Mutations in a minibinder against a DUF1016 N-terminal domain-containing protein

The target is a DUF1016 N-terminal domain-containing protein from Thiotrichaceae.

Target sequence: MSDLINTELIQRIREIWESSRQQAIRSVNSAHVCANWLISKQIIQAEQGGEQRAEYGKALIVSISKTLTEEYGSGFSVSALKYMRLFFQTYPLLLTKSHALRDQLDKLNQSEWKTGLLHPHLSWTHYRTLLKVERQTARDFYEIETIRS

Starting binder sequence: MKSEEQKEALKEMREFLKDFIKQLSKLSEIEEYFEENGDEKGAEKLEKLRTKLVKKLNKVFEKFEEFEEKLKNQ

A model of the two together, with the target as the first chain:
């Protein structure tokens, strides 16, 4: 009797600990995803406001990469910024303002989410993988299968 | 093909697609590692490999969708 009660208490404590740890991880992942989406939007808007879009866009990304790499180190390579830029082009829907994006990610849950929306359980690594998958239904499949696991 | 055999084949295709996407994710992680360490040429090579593999994934996924749709209409 007492050993069973101790086992049940330990299991409840384990569940609380793991749930809290997972929530913290998801919060960091969501912030990273949100930041990269906002950066992507800024890059696209700057390109649209510029002239000679193809040449301007390449020079813009190279310039951003140099400046931010000097300030922050890794994470802002030309390749990384190209993935960030592609992010907004791939997931442009449903979010109009930076506050709205953060609120959308915080409010989204299993019952309100649908494919094509940013999901708080998907990390930047997950989205980065999907950015090369041009077929929408394949991206949808991967999003669903990742969230379920 | 019998209905039960068709369901099993669909399950196998689903598992294959899940594994394929997982391998693409691992390659994306390695590519990101090269980016973070300043190896732009290594990252570019992996990016090109992933692009080629995604084209193969899309072809397989297209067949999966066609098969799934056929079963849905029966």
């Amino acid at each position: 009797m007492s050993d069973l009660i101790n086992t049940e208490l330990i299991q409840r404590i384990r569940e609380i600990w793991e749930s809290s740890r997972q929530q913290a991880i998801r919060s960091v992942n969501s912030a990273h995803v949100c930041a990269n989406w906002l950066i992507s939007k800024q890059i696209i808007q700057a390109e649209q406001g510029g002239e000679q879009r193809a040449e301007y866009g390449k020079a813009l990304i190279v310039s951003i990469s140099k400046t931010l790499t000097e300030e922050y180190g890794s994470g802002f390579s030309v390749s990384a910024l190209k993935y960030m830029r592609l992010f907004f082009q791939t997931y442009p829907l449903l979010l109009t303002k930076s506050h709205a994006l953060r609120d959308q990610l915080d409010k989204l849950n299993q019952s309100e989410w649908k494919t094509g929306l940013l999901h708080p359980h998907l990390s930047w690594t997950h989205y980065r993988t999907l950015l090369k998958v041009e077929r929408q239904t394949a991206r949808d499949f991967y999003e669903i299968e990742t969230i379920r696991s | 093909m019998k209905s039960e055999e068709q369901k099993e084949a669909l399950k196998e295709m689903r598992e294959f697609l899940k594994d394929f996407i997982k391998q693409l994710s691992k390659l994306s992680e390695i590519e990101e590692y090269f980016e973070e360490n300043g190896d732009e040429k290594g990252a570019e090579k992996l990016e090109k490999l992933r692009t080629k593999l995604v084209k193969k994934l899309n072809k397989v996924f297209e067949k999966f969708e066609e098969f799934e749709e056929k079963l849905k209409n029966q």

All structures and binding outcomes described here are computed predictions, not measurements.

The first variant, E36A, ranks about level with the starting design, which remains the template. Position 36, in the binder's first helix, only grazes the target's loop residue S74 as either glutamate or alanine, so the carboxylate appears to contribute little.

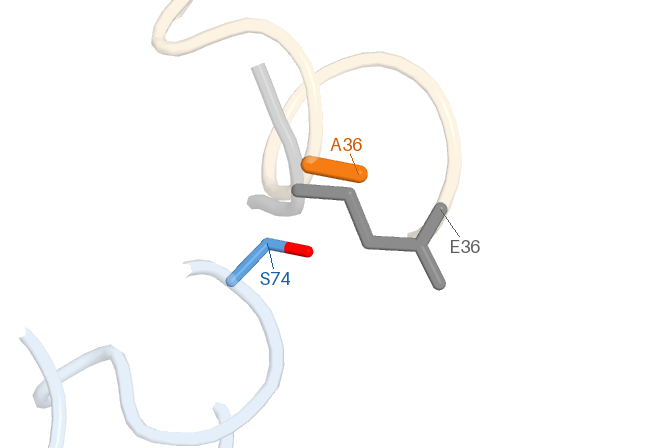
E36A beside target S74, with the old side chain in gray, the new one in orange and target residues in blue. In every panel, a dashed line is a polar contact in that particular model; the description keeps to bonds found in a majority of the models.

R14Y, in the first helix, comes out behind in the prediction. Tyrosine keeps the contact with target F141 but replaces arginine's salt bridge to target E145 with a hydrogen bond. Binder K18 also loses its bridge to E145, so weaker charge pairing is a plausible cause.

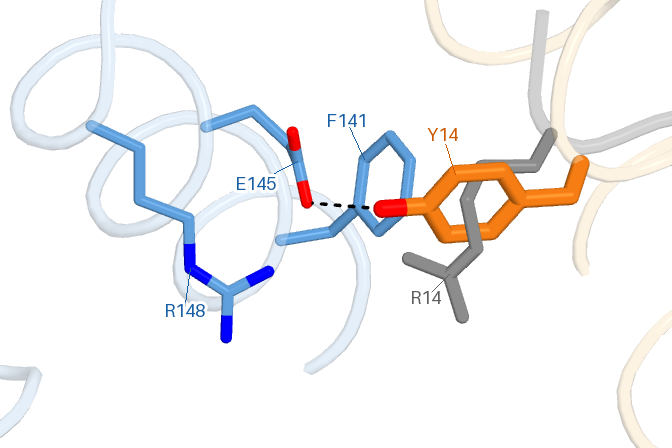
R14Y with target F141, E145 and R148.

With K18R/L57F, the modelled interface improves, and this variant becomes the template. In the first helix, R18 keeps lysine's contact and salt bridge with target E145 but leaves F141. In the second, F57 lightly brushes target A138, where leucine had no steady contact. Arginine's broad charged group may suit E145, or phenylalanine may fill space better, but the two effects cannot be separated.

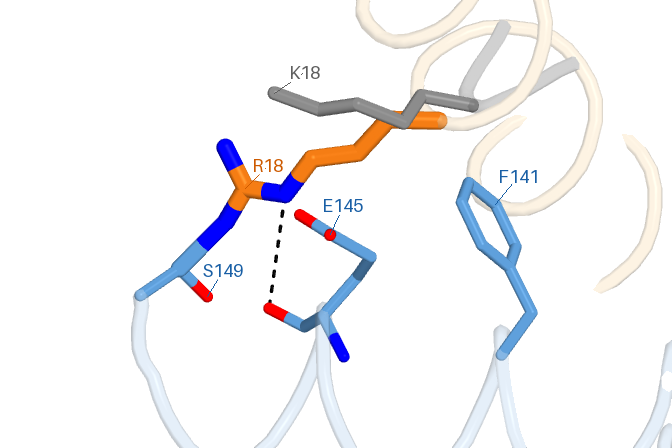
K18R with target F141, E145 and S149.

E36R/E47K ranks far worse. R36 gains a backbone hydrogen bond with target S74, but the charge reversal at 47, in the second helix, removes the contact and salt bridge with target K132, leaving lysine just within reach of target S79. Repulsion between K47 and K132 is a likely factor, although neither mutation is tested alone.

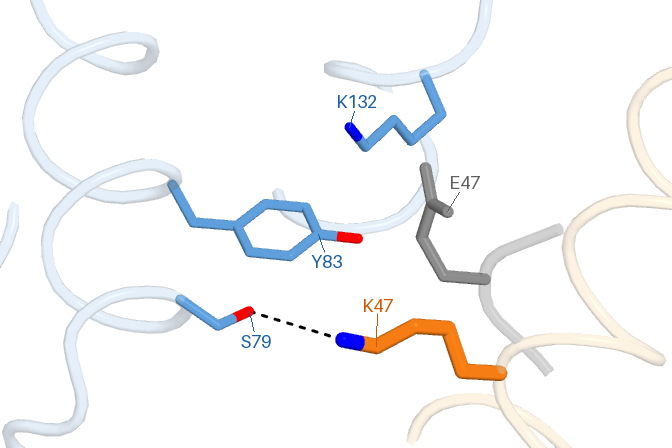
E47K with target S79, Y83 and K132.

L17Y/N58M is computed to be strongly unfavorable. In the template, L17 of the first helix rests against target F141, while N58 of the second skims target V133, E134, R135 and A138. The variant cannot be placed reliably on the target, so its contacts are unknown. A bulky tyrosine might fit poorly in leucine's place.

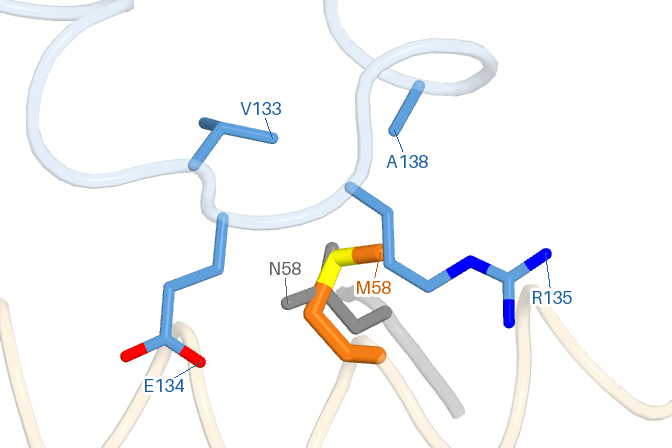
N58M with target V133, E134, R135 and A138.

The modelled interface deteriorates with S28A/E35Q, both in the first helix. Alanine cannot make serine's hydrogen bond to target T129 and lies against target T125 instead. Neutral Q35 gives up glutamate's salt bridge to target R128 and its hydrogen bond to target S79. Either loss of polar pairing could account for the result.

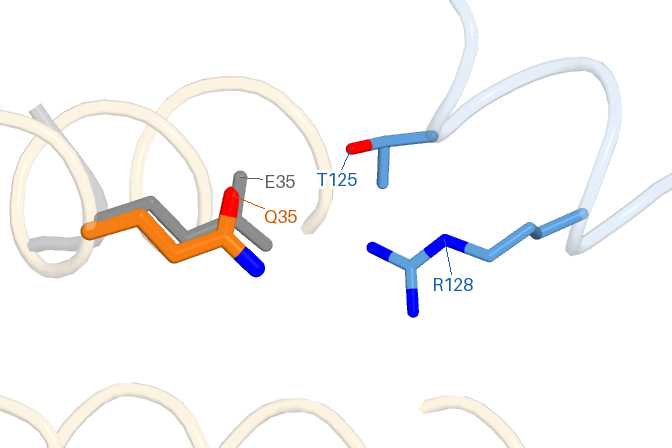
E35Q with target T125 and R128, the old binder laid onto the new pose.

E32R, also in the first helix, is predicted to be harmful. Arginine retains the hydrogen bond to target T125 and the contact with R128, and additionally reaches target W124. It also puts a positive charge against R128, which probably outweighs the added surface.

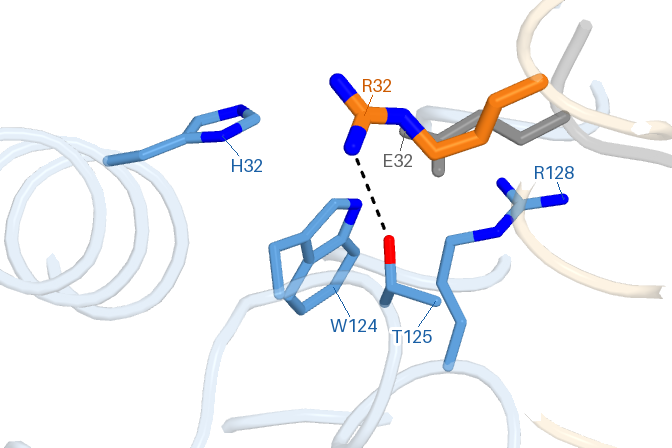
E32R with target H32, W124, T125 and R128.

R14F ranks worse than the template. Phenylalanine still lies against target F141 and E145 but cannot form arginine's salt bridge with the latter. Together with R14Y, this suggests that an aromatic ring is a poor substitute for positive charge near E145.

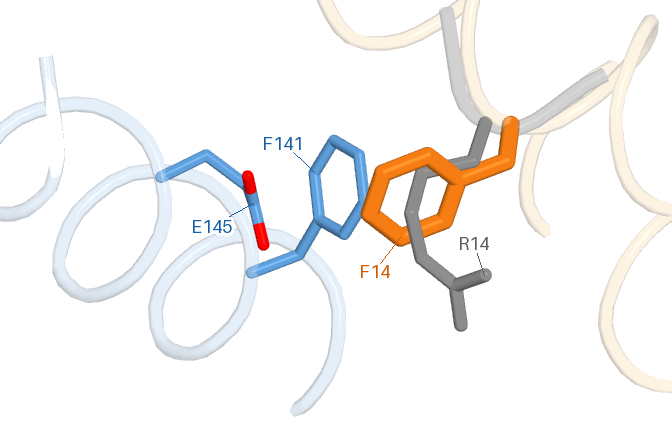
R14F with target F141 and E145.

L17P/F64W comes out far behind in the prediction. P17 still meets target F141, whereas W64, in the second helix, keeps only a marginal contact with the ring that phenylalanine lay against. Proline lacks the backbone NH needed for helical hydrogen bonding and may distort the first helix, though the poorer contact at 64 could also contribute.

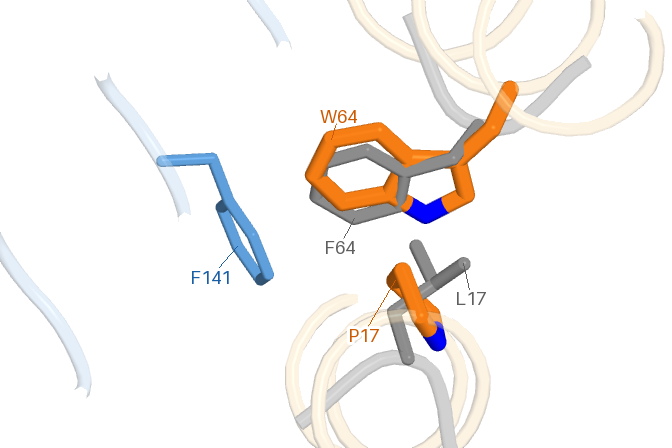
L17P and F64W with target F141.

For S28W, the modelled interface deteriorates sharply. The template's small serine sits against target T129 and hydrogen bonds to it, whereas the tryptophan variant yields no dependable binding arrangement. The likely explanation is that a large ring does not fit between the binder's first helix and the target.

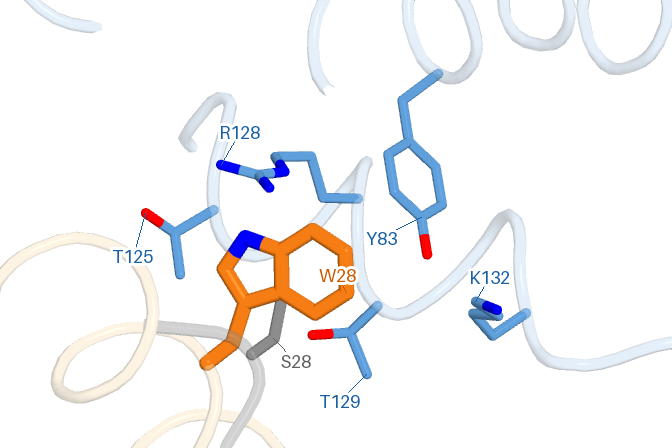
S28W with target Y83, T125, R128, T129 and K132.

E62P/E65Q, in the second helix, is computed to be unfavorable. Position 62 is only in slight contact with target R135 before and after. Q65 preserves the hydrogen bond to target T137 but loses the salt bridge to R135. The missing charge, helix strain from proline, or both may be responsible.

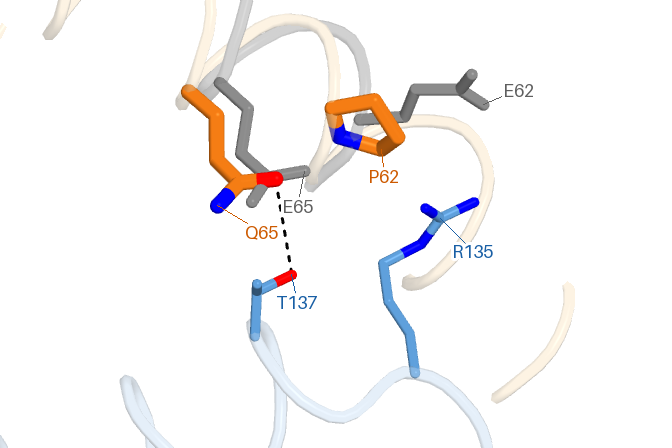
E65Q and E62P with target R135 and T137.

S28T comes out ahead in the prediction and is carried forward as the template. Threonine keeps the hydrogen bond to target T129 and now nestles against target T125 and R128. Nearby, binder E47 takes over from E31 in hydrogen bonding to target Y83. The added methyl group seems to fill a small space while preserving the useful hydroxyl.

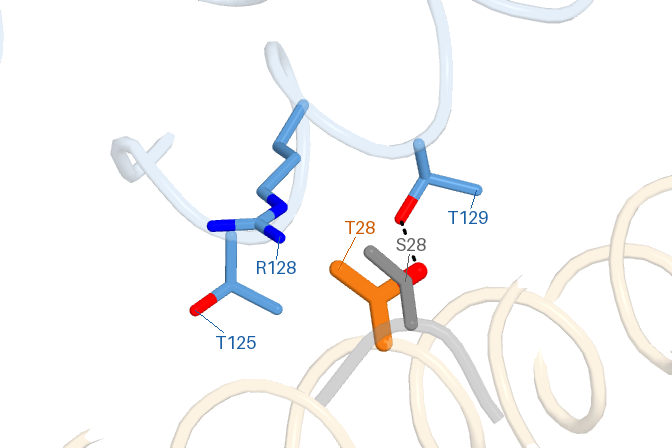
S28T with target T125, R128 and T129.

V54L/F61W, in the second helix, is predicted to be harmless, and the template stands. L54 keeps valine's contact with target K132 but loses V133. W61 covers target R135, T137, A138 and F141 as phenylalanine does, and adds a hydrogen bond to T137. The effects may each be small, or they may cancel.

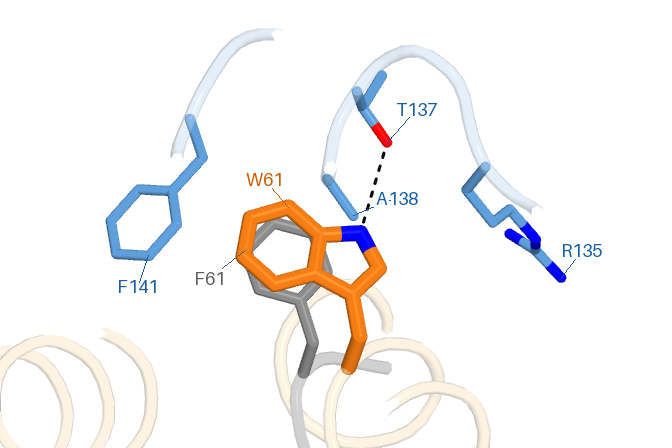
F61W with target R135, T137, A138 and F141.

R50L, in the same helix, leaves the ranking essentially unchanged and is not retained. Arginine hydrogen bonds to target Y83 but sits close to the like charge of target R128. Leucine gives up both interactions and leans on target K132, so relief of repulsion may offset the lost bond.

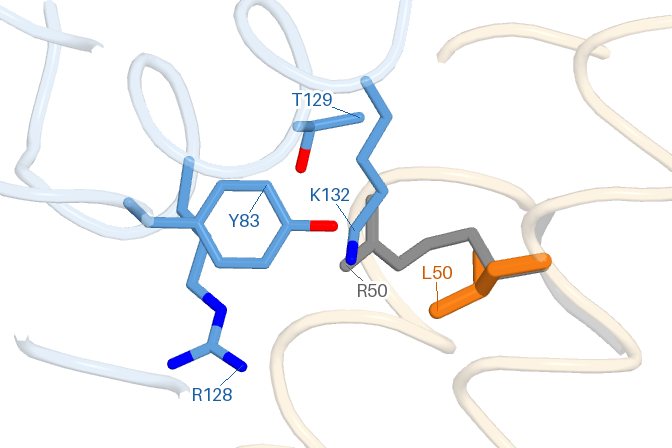
R50L with target Y83, R128, T129 and K132.

F61Y is computed to be neutral, so the template keeps phenylalanine. Tyrosine covers the same target residues, R135, T137, A138 and F141, and adds a hydrogen bond to the T137 backbone. As with tryptophan, the extra bond brings no evident gain, suggesting that ring contact is what matters here.

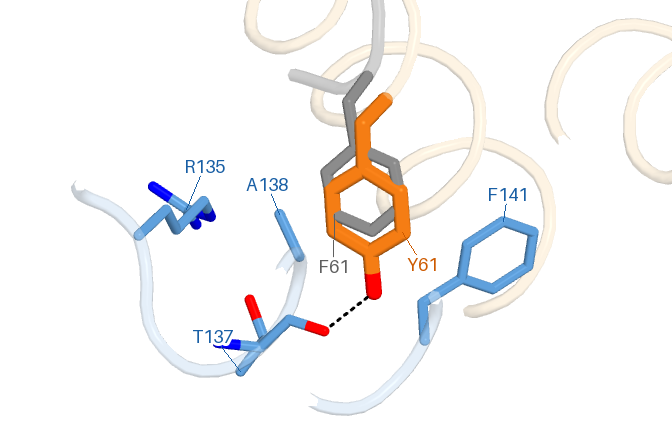
F61Y with target R135, T137, A138 and F141.

L24I/N58L ranks alongside the template without replacing it. In the first helix, residue 24 only grazes target T129 in either form. In the second, L58 adds faint contacts with target V133 and E134 to asparagine's with R135 and A138. Both positions appear peripheral, and the accompanying loss of binder E62's salt bridge to R135 has no evident net cost.

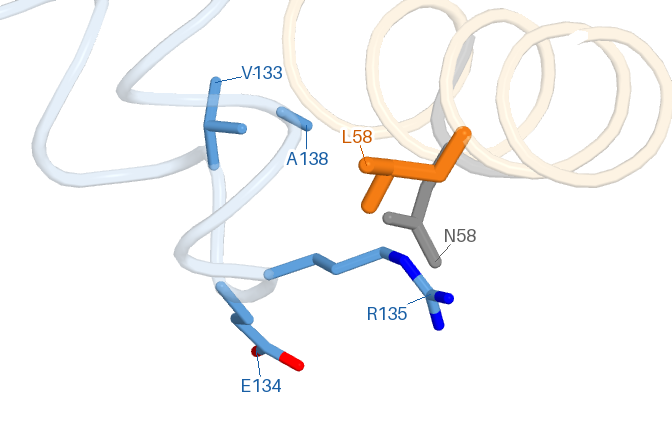
N58L with target V133, E134, R135 and A138.

S25A/E35K, in the first helix, is predicted to be very harmful. Alanine removes the hydroxyl that hydrogen bonds to target Y142, and lysine reverses the charge that pairs with target R128. The variant's placement is too uncertain to read new contacts, but repulsion from R128 is a reasonable suspect.

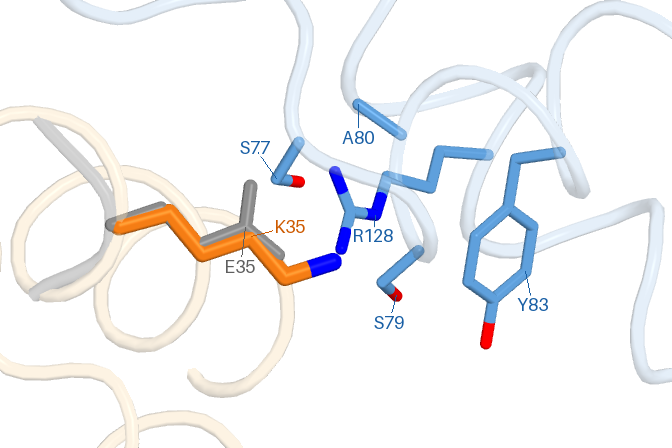
E35K with target S77, S79, A80, Y83 and R128, the variant laid onto the earlier design's pose.

R18K/E35Y ranks much worse. K18 lies against target F141 and E145 without arginine's salt bridge, and Y35 has only a glancing contact with target R128 in place of glutamate's bridge. Binder S25 and T28 also lose their hydrogen bonds to target Y142 and T129. Every replacement of E35 accompanies a poorer prediction, which suggests that its charge matters, although each comes with a second mutation.

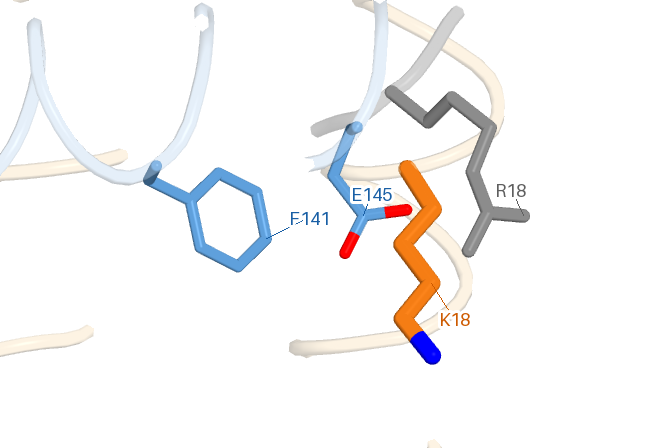
R18K with target F141 and E145.

The best design overall is K18R/S28T/L57F, which ranks far better than the starting design and has a confidently predicted interface.

Final binder sequence: MKSEEQKEALKEMREFLRDFIKQLSKLTEIEEYFEENGDEKGAEKLEKLRTKLVKKFNKVFEKFEEFEEKLKNQ

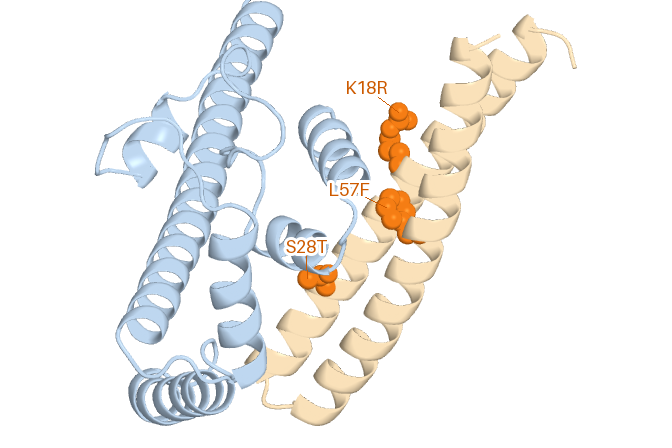
The final complex, with the target in pale blue, the binder in pale orange and side chains that differ from the start as orange spheres.

Against this target, the predictions favor nonpolar cover for F141 and its neighbors, supplied by binder L17, I21 and an aromatic ring at 61, where tyrosine serves about as well as phenylalanine. Near target E145 they favor arginine at binder positions 14 and 18, although only R18 forms a salt bridge in the final model, and its benefit is seen only together with F57. Position 28 appears to need a small hydroxyl-bearing side chain for target T129, with threonine preferred to serine. Binder S25 adds a hydrogen bond to target Y142, and V54 lies against target K132 and V133.

The target's basic residues are matched by binder glutamates: E31, E32 and E35 around R128, E47 at K132, and E62 and E65 at R135. The predictions disfavor aromatics at 14, tryptophan at 28 and arginine at 32. On the less direct evidence of paired mutations, they also argue against removing or reversing the charges at 35, 47 and 65, placing proline within either helix, or replacing L17. Binder positions 24, 36, 50 and 58 tolerate some substitutions, without a predicted gain.